Scientist: The surface to be covered is a mostly helical patch of the ribosomal maturation protein DarP from Legionellaceae, and the binder is a 92-residue minibinder.

Target: MEDIKSKSQKKREADVLQKIGVKLIDLSKEKLDTLPLSPPLKQAILDAKKIKSHGAIRRQSQLIGKLMRADDSAAIIDAYEGLLAKERAQTAAFHELEQWRDRLINEGKDALTAFIDAYHPQDVQQLRQLVKKAIEEQQKQQNKGAARALFRFLRSCVE

Starting binder: QSRASRSASRLALFERLIRILRHILEEEEEGGEEHGEEEEEEEEEEYDDDDDDEEGQFRHEQRRNRRFDRRHDYELLEYLEELLEMMRQQQQ

The predicted pose of the binder on its target:
Amino acid sequence: MEDIKSKSQKKREADVLQKIGVKLIDLSKEKLDTLPLSPPLKQAILDAKKIKSHGAIRRQSQLIGKLMRADDSAAIIDAYEGLLAKERAQTAAFHELEQWRDRLINEGKDALTAFIDAYHPQDVQQLRQLVKKAIEEQQKQQNKGAARALFRFLRSCVE
Amino acid sequence: QSRASRSASRLALFERLIRILRHILEEEEEGGEEHGEEEEEEEEEEYDDDDDDEEGQFRHEQRRNRRFDRRHDYELLEYLEELLEMMRQQQQ
Repeated sequence: MEDIKSKSQKKREADVLQKIGVKLIDLSKEKLDTLPLSPPLKQAILDAKKIKSHGAIRRQSQLIGKLMRADDSAAIIDAYEGLLAKERAQTAAFHELEQWRDRLINEGKDALTAFIDAYHPQDVQQLRQLVKKAIEEQQKQQNKGAARALFRFLRSCVE
Repeated sequence: QSRASRSASRLALFERLIRILRHILEEEEEGGEEHGEEEEEEEEEEYDDDDDDEEGQFRHEQRRNRRFDRRHDYELLEYLEELLEMMRQQQQ
């Protein structure tokens, strides 16, 4: 398998690793701390966050690429993919709750029954009050935060 | 470890690399689509061109290079997917 790789293939694989390493610059320090980065690679990524010069950014990106190839890239890639999967799941869950909020406001009792059956909230009376207030604000074309309060309640039911 | 086991492990790693690169490219495209007018506004730029000819050209070249890099990244992805298919055929 290794004998099949051409010089062009090795270059393209190195380019992919560098691209991934540079993308890690966008992660918060807290998220970077969860990845199995060697100290030199982690420091190079943190230093890159501070760079403003185009030439320095290019040189730092090349250093990150070199360090990615020297590091246990398989472990880093696996952990990063896990982080991305977690973020996608959180985004999907957020959108599902937005859909419930909108259904509760627009469909009334049928949506309320469906939500209770699906999630079994401990405080059904608070749910009814929040939905009623959100419906009233929508009907009066007011924005006093009832929809946001309803959303926060829905999120607490699934956490 | 057998050669078949090492080949399967490398194939799995390569598949993960492709998935991550695809995710990166899709994320960059979604951001650009949501702010497409924003990109056009940045191309027009509000700075004057009398002050820093080399710096102005450098920043303009950097924006052009970003778009060229994105197309290069799509070509890279396509090439890697073709290479992956070749590797799968060899493991037949």

Colleague: On the target, that patch has a hydrophobic strip of V16, I20, I77, Y80 and L84, bordered by charged residues such as E13, D15, K19, E81 and R88. No binder here has been made or tested, so all structures and binding effects are predictions.

Scientist: Is the binder substitution E28D, in helix 1, likely to hurt the interaction?

Colleague: The starting design has no reliable pose, so E28 has no known partner. Predicted binding stays about the same, and the shorter acid leaves the pose unsettled.

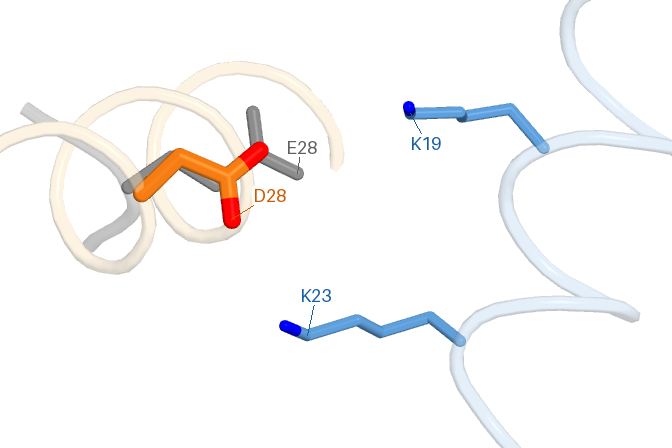
E28D near target K19 and K23, with the old side chain gray, the new one orange and target residues blue. In every panel, a dashed line is a polar contact in that particular model; the description keeps to bonds found in a majority of the models.

Scientist: Are E27H in helix 1 and Q62R and Y79F in helix 2, together, expected to enhance or reduce affinity?

Colleague: Their original contacts are equally uncertain. The expected effect is neither, and there is still no dependable pose.

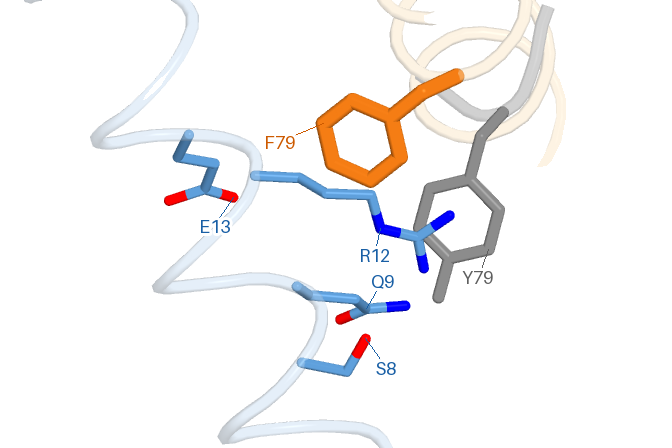
Y79F with target S8, Q9, R12 and E13.

Scientist: Explain what L83E, in helix 2, does to binding.

Colleague: L83 has no contacts we can assign. The substitution greatly enhances predicted binding, giving the best design so far. A defined pose appears, with E83 hydrogen-bonded to target Q9. A polar side chain probably suits this polar edge better than leucine, though that bond need not be the reason.

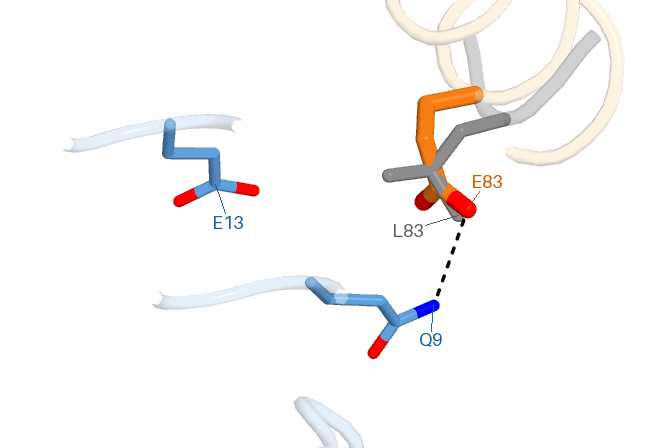
L83E with target Q9 and E13.

Scientist: Building on L83E, is binding preserved with R19K, D49E and Y79M?

Colleague: Binder R19 forms a salt bridge with target E81, and D49 has no steady partner. Y79 lies against target Q9, R12 and E13, hydrogen-bonding to E13. Predicted binding is sharply reduced, and the defined pose disappears. Losing the aromatic ring or arginine's reach could be responsible, but their effects can't be separated.

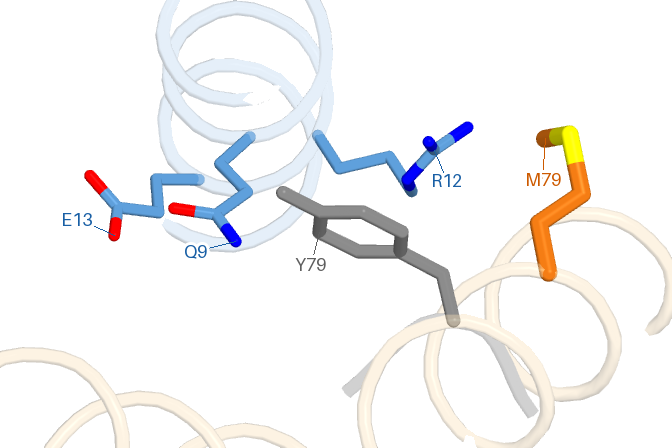
Y79M with target Q9, R12 and E13.

Scientist: Is binding enhanced by H23E, N65R and H72Q?

Colleague: Binder H23 rests on target L84, N65 grazes target R58, and H72 hydrogen-bonds to target D15. Predicted binding is diminished. In a shifted pose, E23 pairs with target R88, R65 meets target H54, and Q72 only brushes D15. Binder R16 gains a salt bridge to target E81, but R19 loses its packing there and binder I20 leaves L84. The new charge pairs apparently don't repay those losses.

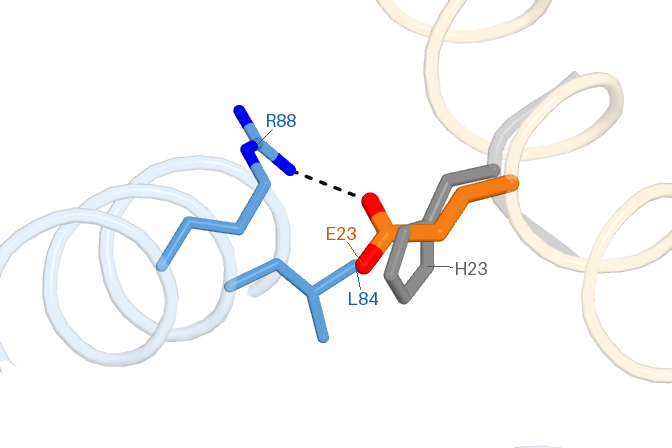
H23E with target L84 and R88.

Scientist: Do F14R, H23E and Y79H damage the interface?

Colleague: Binder F14 lies against target E13, H23 against target L84, and Y79 along target Q9, R12 and E13. Binding likely suffers badly. R14 and E23 form salt bridges with target E13 and R88, but H79 keeps only R12. The pose moves, and although binder E83 pairs with R12, binder R10, L13 and R16 lose contacts with target E13, A74 and D78, respectively. Again, extra charge pairs seem a poor trade for packing.

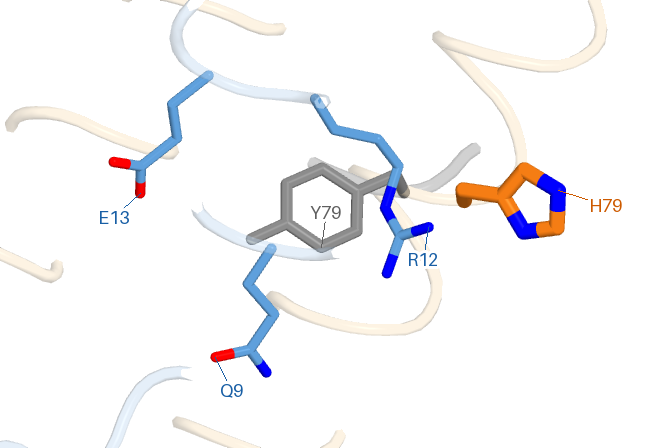
Y79H with target Q9, R12 and E13.

Scientist: Is E27H alone likely to hurt the L83E design?

Colleague: Binder E27 forms a salt bridge with target K23. The interaction probably stays about the same. The pose shifts and H27 finds no lasting partner, so that bridge looks dispensable.

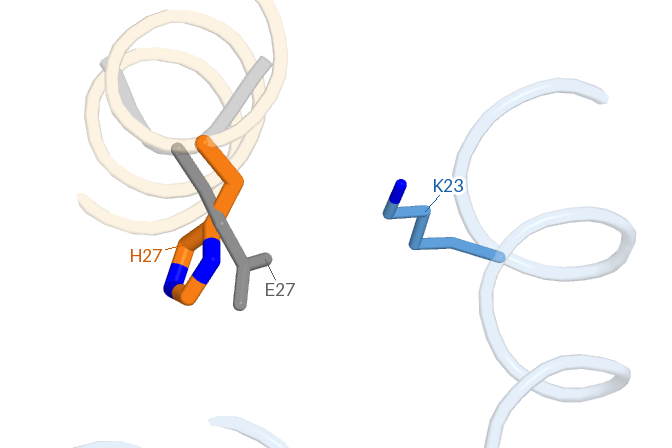
E27H with target K23.

Scientist: Are R10V, R64T and F68M expected to raise or lower affinity?

Colleague: Binder R10 pairs with target E13, while close to the like charge of target K5. R64 pairs with target D15, and F68 has no steady contact. Affinity is expected to fall steeply. The pose shifts and none of the replacements holds the target. Removing positive charges from this acidic stretch is a plausible cause, though no substitution is isolated.

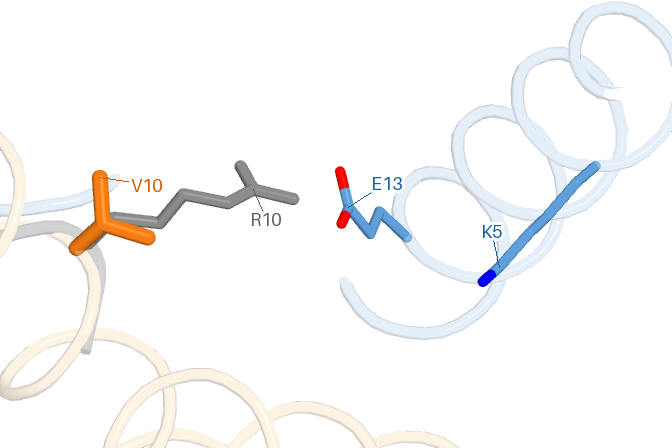
R10V with target K5 and E13.

Scientist: What does I20V in the binder do?

Colleague: That isoleucine nestles among target I20, I77, Y80, E81 and L84. Predicted binding is about unchanged. Valine keeps all but L84. As the pose adjusts, binder I24 reaches target I20, while binder L13 and R16 lose packing against target I77 and E81. The strip seems to tolerate a slightly smaller hydrophobic residue.

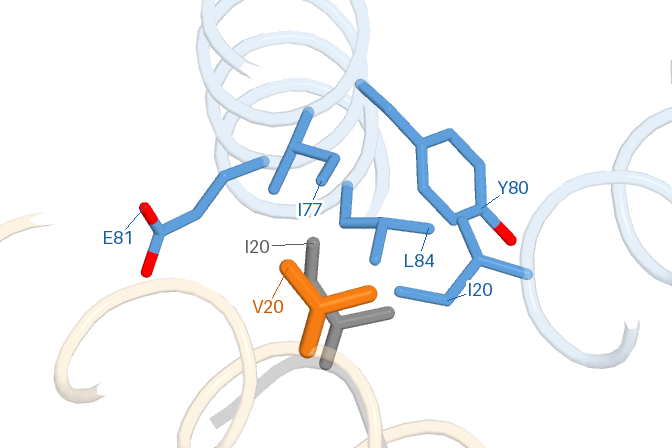
Binder I20V with target I20, I77, Y80, E81 and L84.

Scientist: Is binding preserved with S7L, L21M and E27H?

Colleague: Binder S7 has no steady partner, L21 grazes target K19, and E27 pairs with target K23. Binding is predicted to be preserved and improved, making this the best design so far. The pose shifts, and M21 settles against target V16 and K19, while L7 and H27 make no lasting contact. Methionine's flexible reach may explain the gain. E27H alone was neutral, but S7L could contribute.

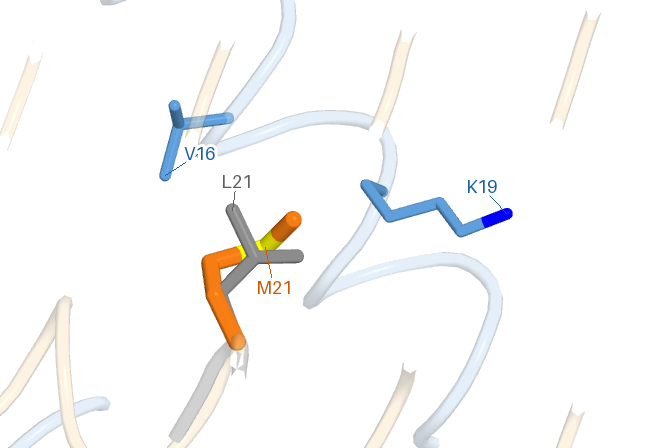
L21M with target V16 and K19.

Scientist: With those three carried forward alongside L83E, does G56Q enhance binding?

Colleague: G56, in helix 2, makes no steady target contact. Predicted binding is essentially unaltered, and glutamine finds no partner either.

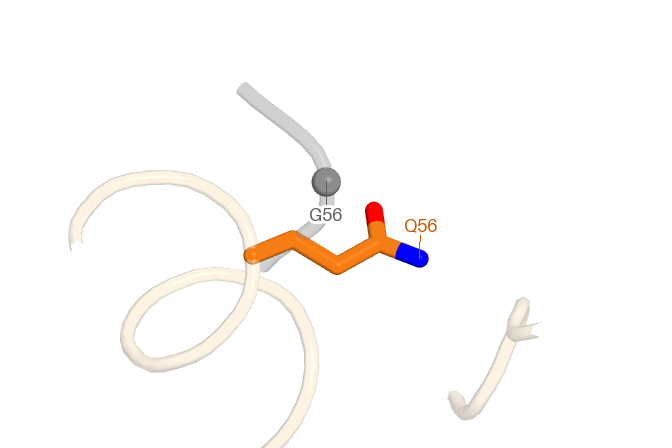
G56Q, with the old binder laid onto the new pose and no target residue close enough to draw.

Scientist: Does G31K damage the interface?

Colleague: G31, in helix 1, also lacks a regular partner. Binding likely holds. Lysine doesn't engage the target, which probably explains the indifference.

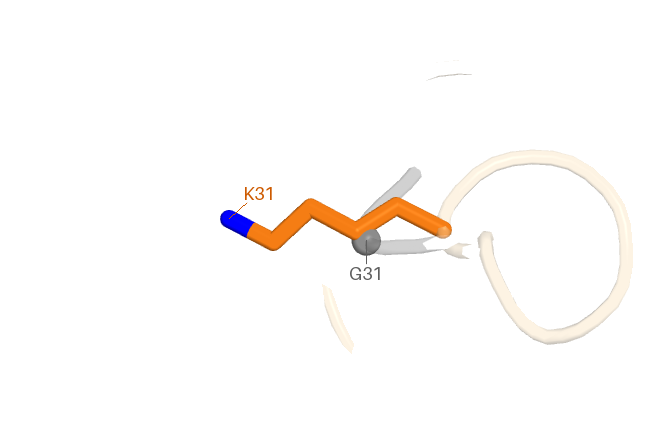
G31K, with no target residue near enough to show.

Scientist: Is H23A likely to hurt?

Colleague: Binder H23 now rests on target L84 and hydrogen-bonds to target R88. Yes, it likely hurts. Alanine scarcely reaches L84, and the pose shifts. Binder L13 and L17 leave target I77 and I24 leaves target K19, although binder R10 and R16 pick up other packing. Histidine's ring, offering both a packing surface and a hydrogen bond, may hold helix 1 in place.

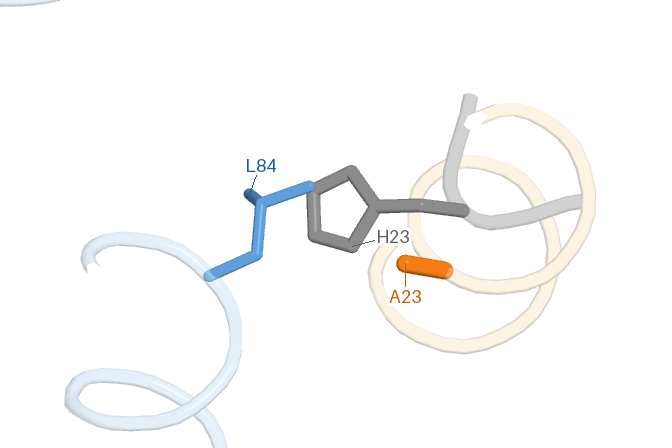
H23A with target L84, the old binder laid onto the new pose.

Scientist: Is Y79F on its own expected to enhance or reduce affinity?

Colleague: Binder Y79 covers target Q9, R12 and E13, with a hydrogen bond to E13. The expected effect is neither. Phenylalanine loses the bond but keeps the packing, suggesting that the ring matters more than the hydroxyl.

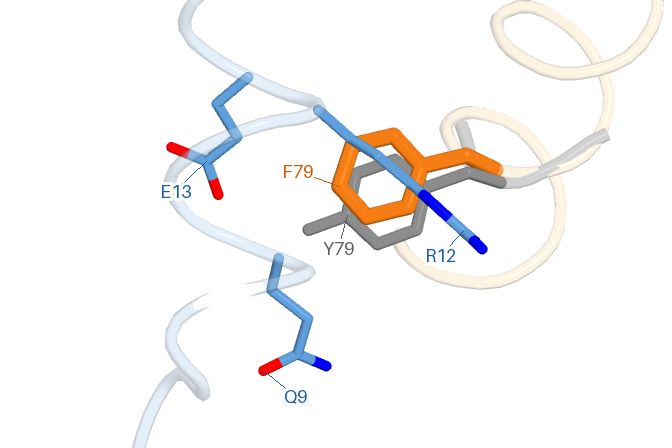
Y79F with target Q9, R12 and E13.

Scientist: Explain what E83Q does.

Colleague: Binder E83 hydrogen-bonds to target Q9. Predicted binding is left about the same, although glutamine only brushes Q9. Neither the charge nor the bond seems essential, so the earlier gain may come from replacing leucine with something polar.

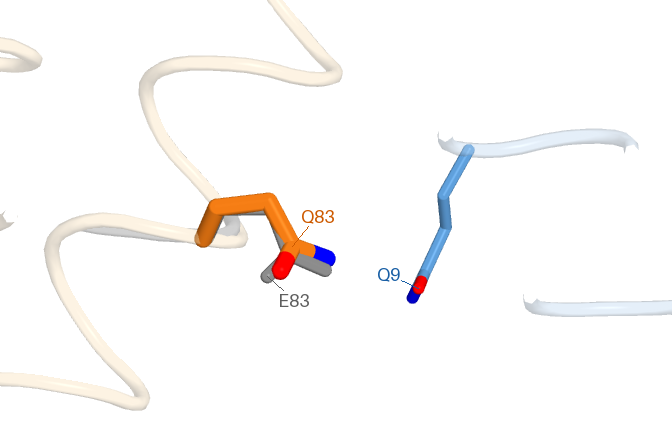
E83Q with target Q9.

Scientist: Is binding preserved in the E28T variant?

Colleague: Binder E28 forms a salt bridge with target K19. Binding is predicted to be essentially preserved. Threonine has no steady contact, so this bridge apparently adds little, perhaps because water competes for it.

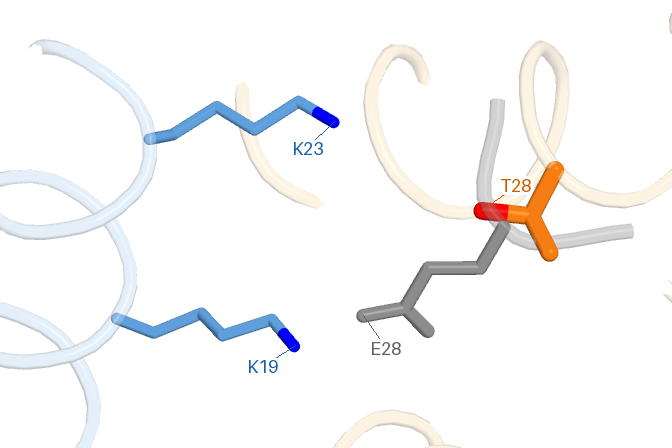
E28T with target K19 and K23.

Scientist: Is binding enhanced by F14Y, D73E and L76K?

Colleague: Binder F14 lies against target E13, D73 pairs with target K19, and L76 covers target R12, D15 and V16. Predicted binding is greatly diminished. Y14 adds a hydrogen bond to E13, E73 touches K19 without the salt bridge, and K76 trades its packing for a bridge to D15. The pose shifts, binder R16 replaces L13 against target I77, and binder H72 and Y79 lose their hydrogen bonds. Putting a charge beside hydrophobic V16 is a plausible culprit, but it isn't isolated.

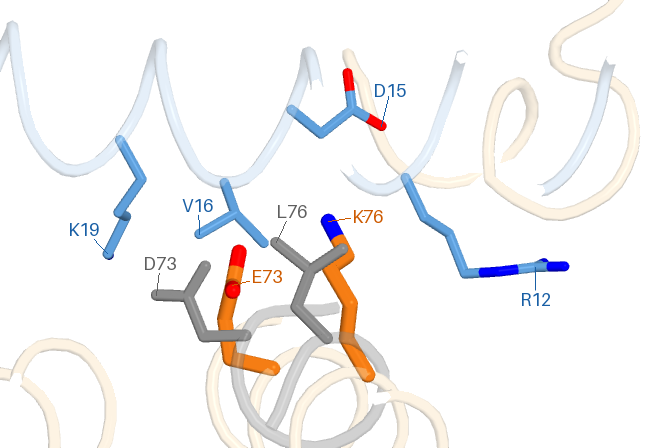
L76K and D73E with target R12, D15, V16 and K19.

Scientist: Which design is best overall?

Colleague: The one carrying S7L, L21M, E27H and L83E. It has a confidently modelled interface and far better predicted binding than the start.

Final binder: QSRASRLASRLALFERLIRIMRHILEHEEEGGEEHGEEEEEEEEEEYDDDDDDEEGQFRHEQRRNRRFDRRHDYELLEYLEEELEMMRQQQQ

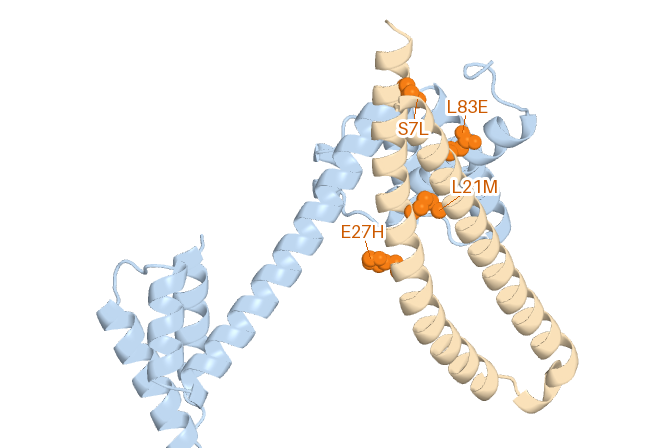
The whole final complex, with the target pale blue, the binder pale orange and side chains that differ from the start as orange spheres.

Scientist: What does this target want from a binder?

Colleague: The predictions favor hydrophobic side chains along its strip: binder L13, L17, I20 and M21 from helix 1, and L76 and L80 from helix 2, with valine tolerated at 20. They favor histidine at binder position 23 against target L84 and R88, tyrosine or phenylalanine at 79, and a polar residue, glutamate or glutamine, at 83. Around the edge, binder R10, R16 and R19 meet target E13, D78 and E81, and binder H72 and D73 meet target D15 and K19, though their individual worth is unresolved. The acids at binder positions 27 and 28 look optional.

The predictions argue against leucine at 83 and alanine at 23. Less certainly, because these changes came in groups, they disfavor removing the arginines that face target acids or trading packing at 14, 23, 76 or 79 for charged or polar contacts.